The target was a gamma-glutamylcyclotransferase from an Opitutae bacterium: MEFRGIFSFCHQRVFQCKLFAVSIPYFAYGSNMHLEQMARRCPGARLLHLVAKRGWRFIINERGYVTAVDDPSARTLGCLWELSEEHWEALDRYEGVSAGFYYRVNCQVIRLDSGDSLDAIAYRASSEIPGTPTIEYADTVFDGARQIGLPEEYLLAIEAWRNGPLPS

The starting design was a 70-residue minibinder: MTENQKRRALYRRQATGMLDHFETEGVGKDMQPLLREVLDLLDTSPDDDDAVLAILAARILKAIKAMQFN

Computed backbone of the complex, before any changes:
Amino acid sequence: MEFRGIFSFCHQRVFQCKLFAVSIPYFAYGSNMHLEQMARRCPGARLLHLVAKRGWRFIINERGYVTAVDDPSARTLGCLWELSEEHWEALDRYEGVSAGFYYRVNCQVIRLDSGDSLDAIAYRASSEIPGTPTIEYADTVFDGARQIGLPEEYLLAIEAWRNGPLPS
Amino acid sequence: MTENQKRRALYRRQATGMLDHFETEGVGKDMQPLLREVLDLLDTSPDDDDAVLAILAARILKAIKAMQFN
Repeated sequence: MEFRGIFSFCHQRVFQCKLFAVSIPYFAYGSNMHLEQMARRCPGARLLHLVAKRGWRFIINERGYVTAVDDPSARTLGCLWELSEEHWEALDRYEGVSAGFYYRVNCQVIRLDSGDSLDAIAYRASSEIPGTPTIEYADTVFDGARQIGLPEEYLLAIEAWRNGPLPS
Repeated sequence: MTENQKRRALYRRQATGMLDHFETEGVGKDMQPLLREVLDLLDTSPDDDDAVLAILAARILKAIKAMQFN
């Protein structure tokens, strides 16, 4: 079949590109820990591991949404998702990247089950001023954290943000 | 740029991006006409109208609450 030569060459390149494009997972530590929400936003995304980011402190910012700030004494917990290129494009839209609301950040996370270090990509907000979430958004974040099985002590800590930033 | 020009540029970027998201995903249907009004007001108002700046800020904040970020 003379078509075999043309398709073989293109086919080989396409397979190689797709394999490399799927290598870096997404670290979710906010509302995208919620399984039903993530299934709607990124259909077919695969939950990989529960992880921690050492040196990040979970906050709700002045817009009412989760971000992380640098704090050497803290850690932020969440999960890794395996995403396709289409999933990354959708997440950039949901996070308002082109509008400057969130930015992709390269980071290293530690698996809770093994202690192994992994490279990941997360979103951090352009505003780190603390604030108060809506009830519905906070429910999504907390229910998501419980769904994926984060430790109870961490669940209590993030739940405290329902009332906004703690007194100084 | 002046501080008002910087704020208006920020509001245009934010409104454009949120409107793109809402239209692409077919969500936030209540926010789409509000954001179109923001862009029209940016196109038709002077840079130094503080009352307009207040209207823009309030409408942008309302749309931000509908984004369901991170």

The target site combined aromatic residues (Tyr65, Tyr94, Phe101, Tyr102), arginines (Arg41, Arg63, Arg93) and accessible backbone groups. From the binder's first helix, Arg13 reached target Ser98 and Ala99, while Gln14 and Met18 lay against target Phe101. Further along that helix, His21, Thr24 and Glu25 gathered around target Arg93 and Tyr94. The binder's third helix brought Ile64 and Lys65 to target Arg63 and Tyr65, then gave way to a tail of Met67, Gln68, Phe69 and Asn70.

All structures here were computed, and every statement about binding is a prediction from a modelled interface, not a measurement. Each trial mutated the current lead, initially the starting design, and was compared with it.

Trial 1 combined Ala51→Glu with Gln68→His, and the modelled interface was essentially unchanged. Position 51, in the third helix, had no consistent target contact as either residue. In the tail, histidine kept glutamine's hydrogen bond to target Arg41. That bond came from the binder's backbone, which probably explains why the side chain could be exchanged. Neither mutation was kept.

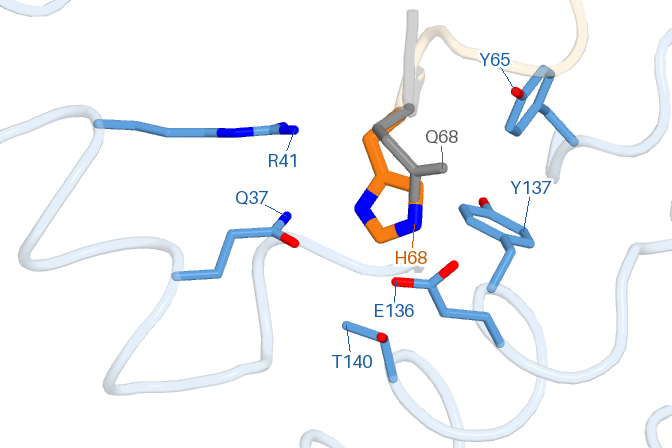
Gln68→His near target Gln37, Arg41 and Tyr137, with the old side chain gray, the new one orange and target residues blue. These views use one predicted model apiece and draw its polar contacts as dashes; some don't hold up in repeat predictions, and the text doesn't count them.

In trial 2, Arg13→Glu and Ile64→Val made the modelled interface deteriorate sharply, leaving no reliable binding pose. Arg13 had hydrogen-bonded to the backbone of target Ser98 and rested on Ala99; glutamate reverses the charge and cannot donate such a bond. Ile64 had packed against target Arg63 and Phe101, and valine offers one carbon fewer. Either change could have been responsible.

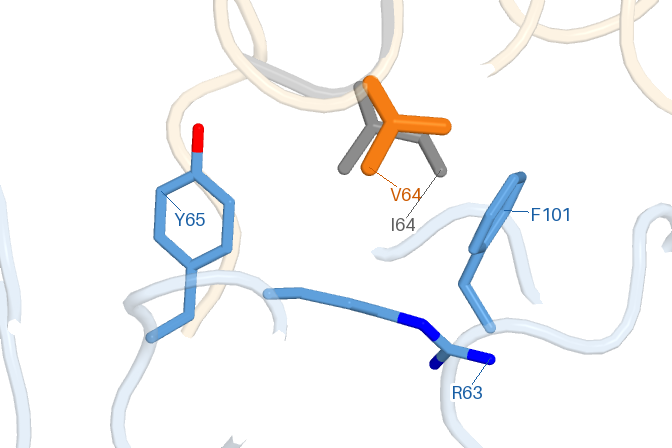
Ile64→Val beside target Arg63, Tyr65 and Phe101.

Trial 3, Val52→Ala with Gln68→His, left the modelled interface about level. Like its neighbour, third-helix position 52 made no lasting contact with the target before or after. His68 again preserved the backbone bond to target Arg41, and the starting design remained the current lead.

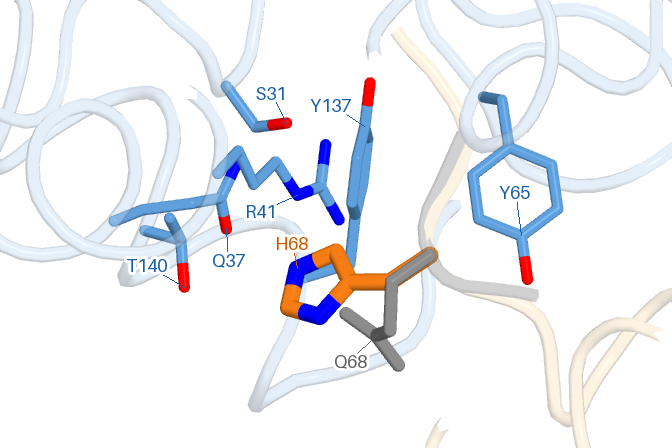
Gln68→His among target Gln37, Arg41 and Tyr65.

Leu10→Glu and Gln68→Asn, in trial 4, produced no appreciable change in the modelled interface. Glu10, in the first helix, grazed target Arg63, where leucine had made no steady contact. Asn68 kept the bond to target Arg41 and added hydrogen bonds to Gln37 and Tyr65, while the backbone of binder Asn70 reached target Tyr137. However, target Arg93 lost its packing with binder His21 and its salt bridge with Glu25. Gains and losses may have cancelled, and the pair was dropped.

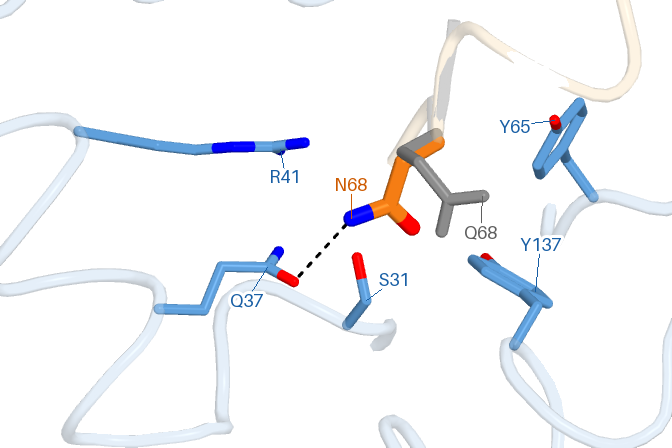
Gln68→Asn with target Gln37, Arg41 and Tyr65.

Trial 5 introduced Arg13→Asp and Met18→Gly, and the modelled interface deteriorated severely, with no trustworthy placement of the binder. Aspartate is short and acidic, a poor substitute for arginine's reach to the target Ser98 backbone. Glycine removed the side chain that had covered target Phe101, and it also tends to destabilize helices. Both were plausible causes.

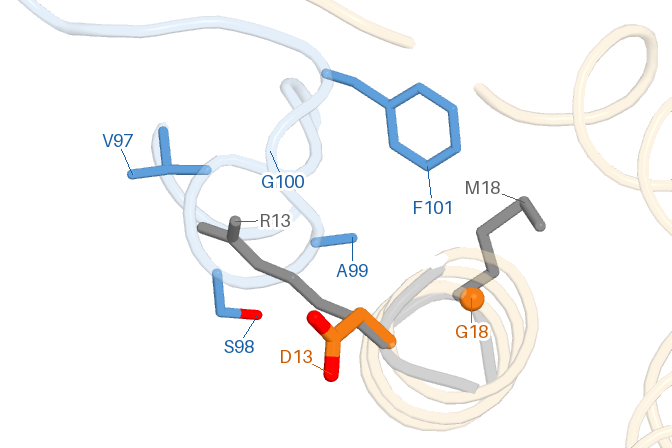
Arg13→Asp and Met18→Gly, laid onto the earlier design's pose, near target Ser98, Ala99 and Phe101.

With Arg13→His and Ala66→Val in trial 6, the modelled interface deteriorated. Histidine can donate a hydrogen bond, and it kept the one to the target Ser98 backbone while packing on Ser98 and Ala99. Position 66, at the end of the third helix, only brushed target Tyr65 as either residue. Elsewhere, binder Asn70 gained the bond to target Tyr137, and binder His21 slipped off target Arg93. These small shifts did not clearly explain the decline.

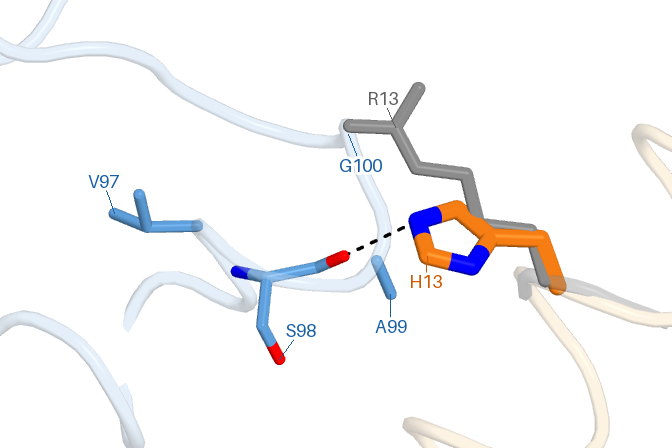
Arg13→His beside target Val97, Ser98 and Ala99.

Trial 7 paired Met18→Phe with Ala66→Glu; the modelled interface deteriorated greatly, and no dependable pose emerged. Flexible methionine can mould itself against target Phe101, whereas a rigid ring may not have fitted. Glutamate, meanwhile, put a charge where alanine had lightly touched target Tyr65. The two effects could not be separated.

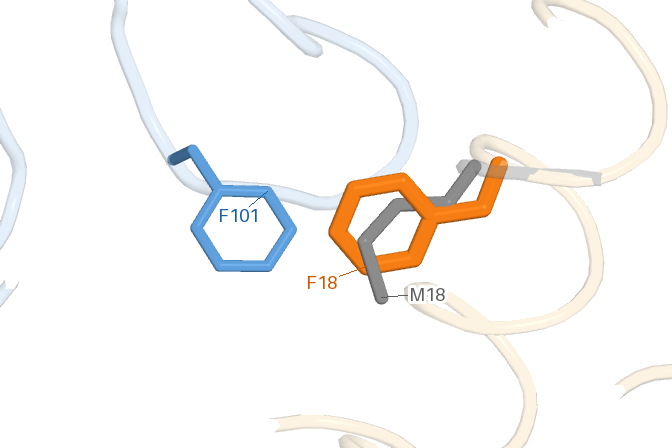
Met18→Phe next to target Phe101.

In trial 8, Thr24→His and Leu61→Met improved the modelled interface. His24 touched target Arg93 more lightly than threonine had. Met61, in the third helix, just reached target Glu62 and Arg63, where leucine had had no regular contact. Binder Lys65 also settled against target Arg63, and the Asn70 backbone bonded to target Tyr137, although the His21 packing and Glu25 salt bridge with target Arg93 disappeared. Closer packing along the nonpolar stem of Arg63 may have helped, but neither mutation was tested alone. This variant became the current lead.

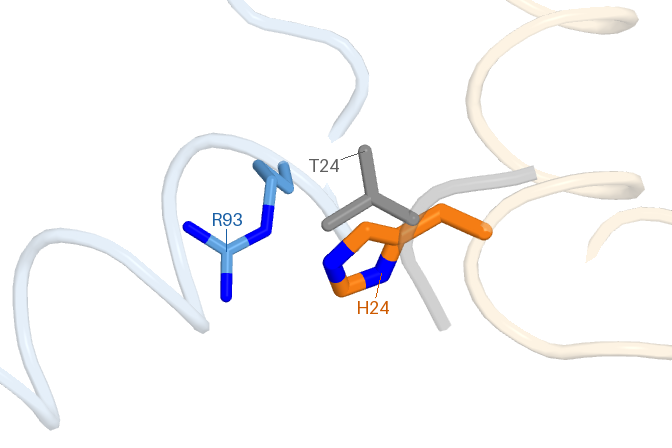
Thr24→His beside target Arg93.

Trial 9 made Gln14→Asn and Gln68→Asn, and the modelled interface deteriorated. Asn14 still lay on target Phe101 and added a hydrogen bond to the Ala99 backbone, while binder Arg13 gained one to the backbone of target Val97. Asn68 held only the existing bond to target Arg41. The contacts did not account for the loss, a reminder that extra hydrogen bonds need not strengthen predicted binding. Both mutations were discarded.

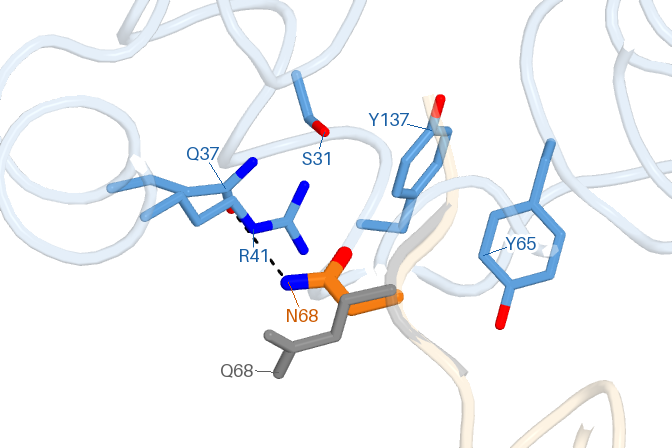
Gln68→Asn near target Ser31, Gln37 and Arg41.

His21→Phe came with Gln68→Asn in trial 10, and the modelled interface improved. In the current lead, His21 had packed only on target Tyr94, whereas phenylalanine lay against both Tyr94 and Arg93. A nonpolar ring suits such a spot, since it can pack with tyrosine and along an arginine side chain. Asn68 added a hydrogen bond to target Gln37, while binder Phe69 lost its backbone bond to target Ser31. Since Asn68 had brought no gain in earlier pairings, Phe21 was the likelier contributor, though it was not isolated. Both mutations were carried forward in the current lead.

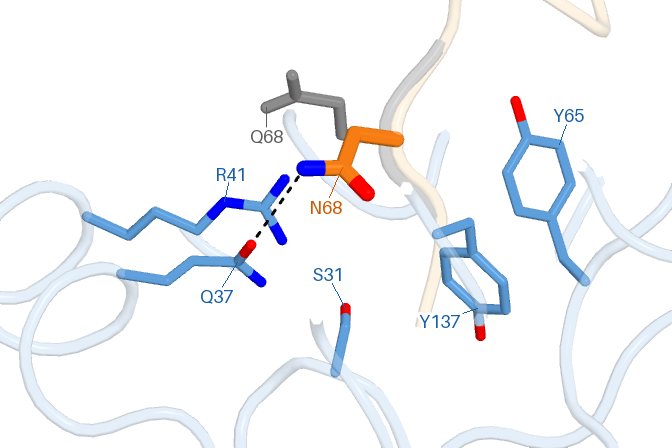
Gln68→Asn with target Ser31, Gln37, Arg41 and Tyr137.

Trial 11, Gln14→Asn with Met18→Leu, made little difference to the modelled interface. Leucine took over methionine's packing on target Phe101, suggesting that another aliphatic side chain of similar size could serve. Asn14 stayed on Phe101 and again bonded to the target Ala99 backbone, as binder Arg13 did to that of Val97. The current lead stood.

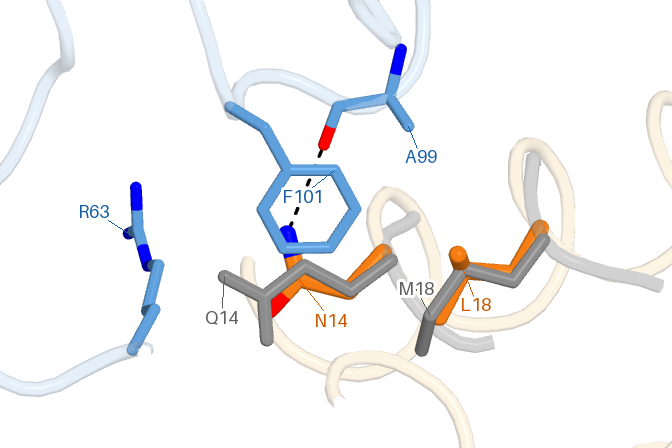
Gln14→Asn and Met18→Leu around target Ala99 and Phe101.

After Arg8→Ala and Gln14→Asn in trial 12, the modelled interface deteriorated. Position 8, in the first helix, had no persistent target contact in either form. Asn14 once more touched target Phe101 and bonded to the Ala99 backbone, so no lost contact explained the result. Asparagine is less favourable in helices than glutamine, which might have carried a cost, but its neutral showing alongside Leu18 left that uncertain.

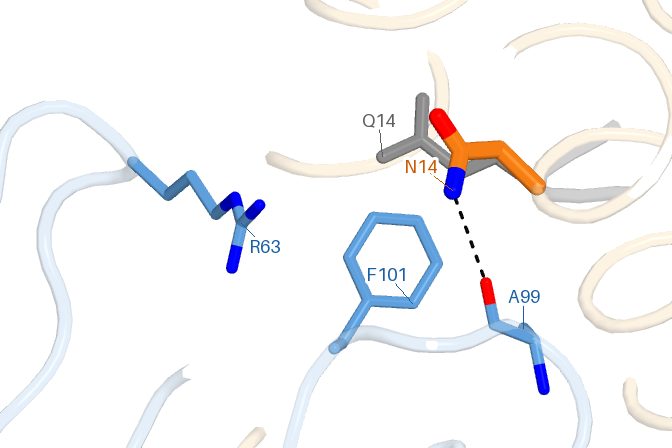
Gln14→Asn near target Arg63, Ala99 and Phe101.

Trial 13 brought Met18→Glu and Asn70→Thr, and the modelled interface deteriorated drastically, without a credible pose. Glutamate placed a charge where methionine had packed on target Phe101. Asn70, the binder's terminal residue, had hydrogen-bonded through its side chain to target Tyr29 and the Val66 backbone, and through its own backbone to target Ser31, Glu95 and Tyr137. It had also rested on target Tyr102. Short, branched threonine seems unlikely to reproduce that network, though either mutation might have sufficed to disturb the complex.

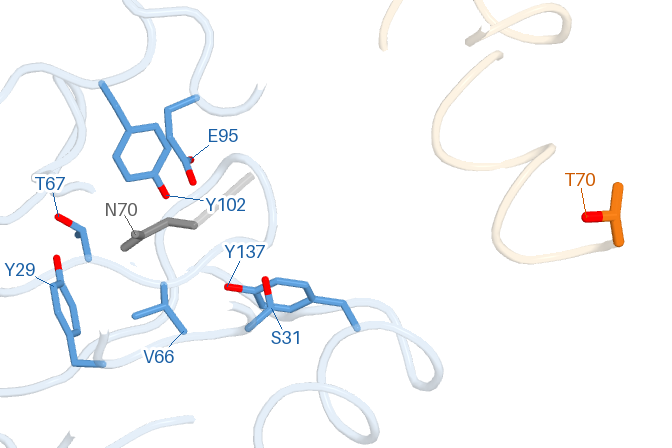
Asn70→Thr, laid onto the earlier design's pose, among target Tyr29, Ser31, Val66, Glu95 and Tyr102.

The modelled interface deteriorated steeply under trial 14's Met67→Gln and Asn68→Asp. Met67 had made a backbone hydrogen bond to target Tyr65; glutamine merely skimmed target Tyr65, Arg93, Tyr94 and Gly96. Asp68 made backbone bonds to target Arg41 and Tyr65 but lost the bond to Gln37. Further along, binder Phe69 lost its bond to target Tyr137, and Asn70 its bond to target Tyr29. The changes appeared to have unsettled the whole tail.

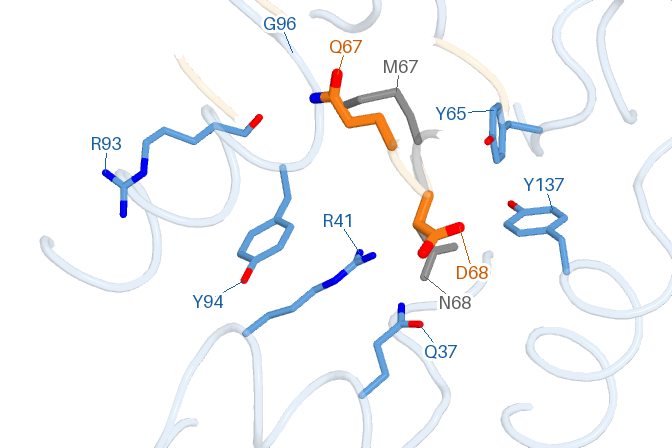
Met67→Gln and Asn68→Asp near target Gln37, Arg41, Tyr65 and Tyr94.

Ile64→Pro and Lys65→Leu, in trial 15, caused a large deterioration of the modelled interface and left the pose unresolved. Both original residues had bonded through their backbones to target Tyr65. Proline tends to distort a helix, which could have displaced those bonds along with isoleucine's packing on target Arg63 and Phe101. Leucine, for its part, cannot make lysine's side-chain hydrogen bond to the target Arg63 backbone.

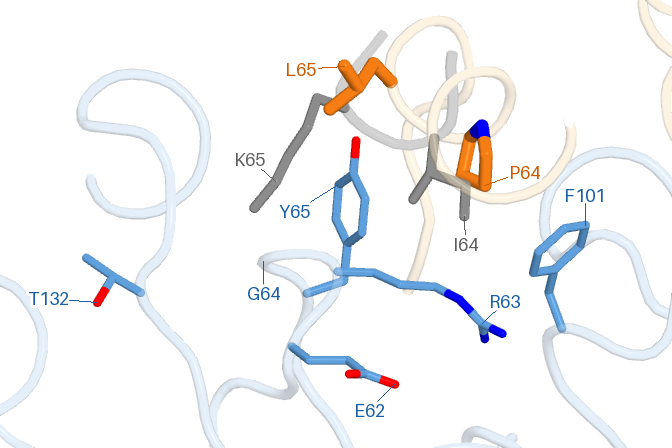
Ile64→Pro and Lys65→Leu beside target Arg63, Tyr65 and Phe101.

Trial 16 combined Ile55→Lys with Asn68→Asp, and the modelled interface deteriorated. Third-helix position 55 stayed out of steady contact with the target. Asp68 traded the hydrogen bond to target Gln37 for a salt bridge with Arg41. Binder Phe69 regained its bond to target Ser31 and Asn70 packed on target Glu95, but hydrogen bonds to target Arg63, Tyr137 and Tyr29 were lost. Those last two had also vanished in trial 14, suggesting that aspartate shifted the tail unfavourably despite its complementary charge.

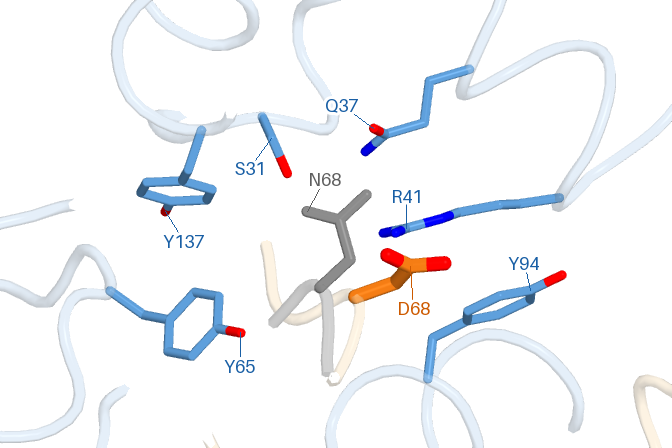
Asn68→Asp among target Gln37, Arg41 and Tyr137.

In trial 17, Ile64→Val and Phe69→Ala led the modelled interface to deteriorate heavily, with no convincing pose. Phe69 had nestled among target Tyr65, Glu95, Phe101 and Tyr102, a largely aromatic space that a methyl group could hardly fill. Valine also trimmed the side chain facing target Arg63 and Phe101. Because Val64 had appeared in trial 2's large decline too, the loss could not be assigned to Ala69 alone.

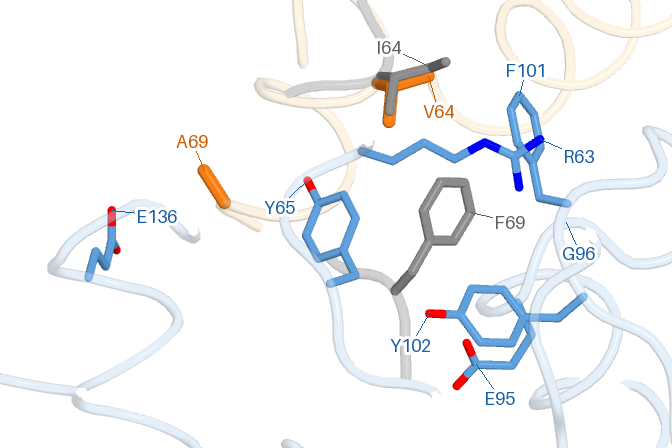
Phe69→Ala and Ile64→Val, laid onto the earlier design's pose, near target Arg63, Tyr65, Phe101 and Tyr102.

The best design overall came from trial 10 and carried His21→Phe, Thr24→His, Leu61→Met and Gln68→Asn. Its modelled interface was confidently predicted and greatly improved over the start. Its sequence was: MTENQKRRALYRRQATGMLDFFEHEGVGKDMQPLLREVLDLLDTSPDDDDAVLAILAARIMKAIKAMNFN

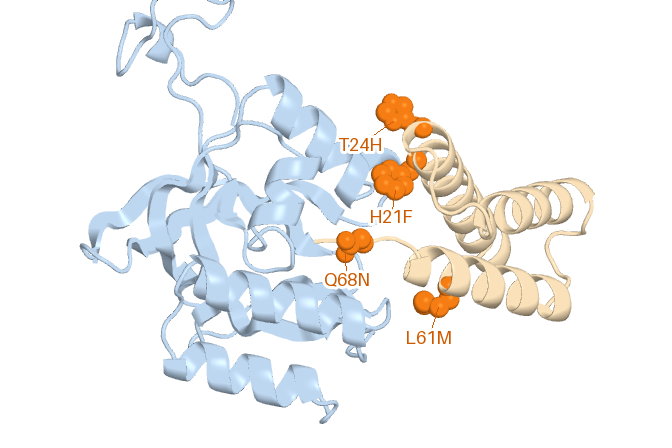
The whole final complex, with the target pale blue, the binder pale orange and side chains that differ from the start as orange spheres.

For this target, the predictions favoured nonpolar cover for its aromatic surface and a precisely hydrogen-bonded tail, although paired mutations leave individual preferences tentative. Around target Phe101, they favoured methionine or leucine at binder position 18, isoleucine at 64, an aromatic ring at 69 and the original glutamine at 14. Binder Arg13 supplied a long hydrogen-bond donor for the target Ser98 backbone. Phe21 and His24 suited target Arg93, with Phe21 and Glu25 also engaging Tyr94, while Met61 and Lys65 suited target Arg63. In the tail, the predictions favoured keeping Met67, a neutral polar residue at 68, and Asn70 with its bonds to target Tyr29, Ser31 and Val66.

The predictions argued against acidic residues at binder positions 13, 18 and 68, against glycine or phenylalanine at 18, and against valine or proline at 64. Shrinking Phe69 or replacing Asn70 also looked risky. An added hydrogen bond or salt bridge was not in itself enough to improve predicted binding.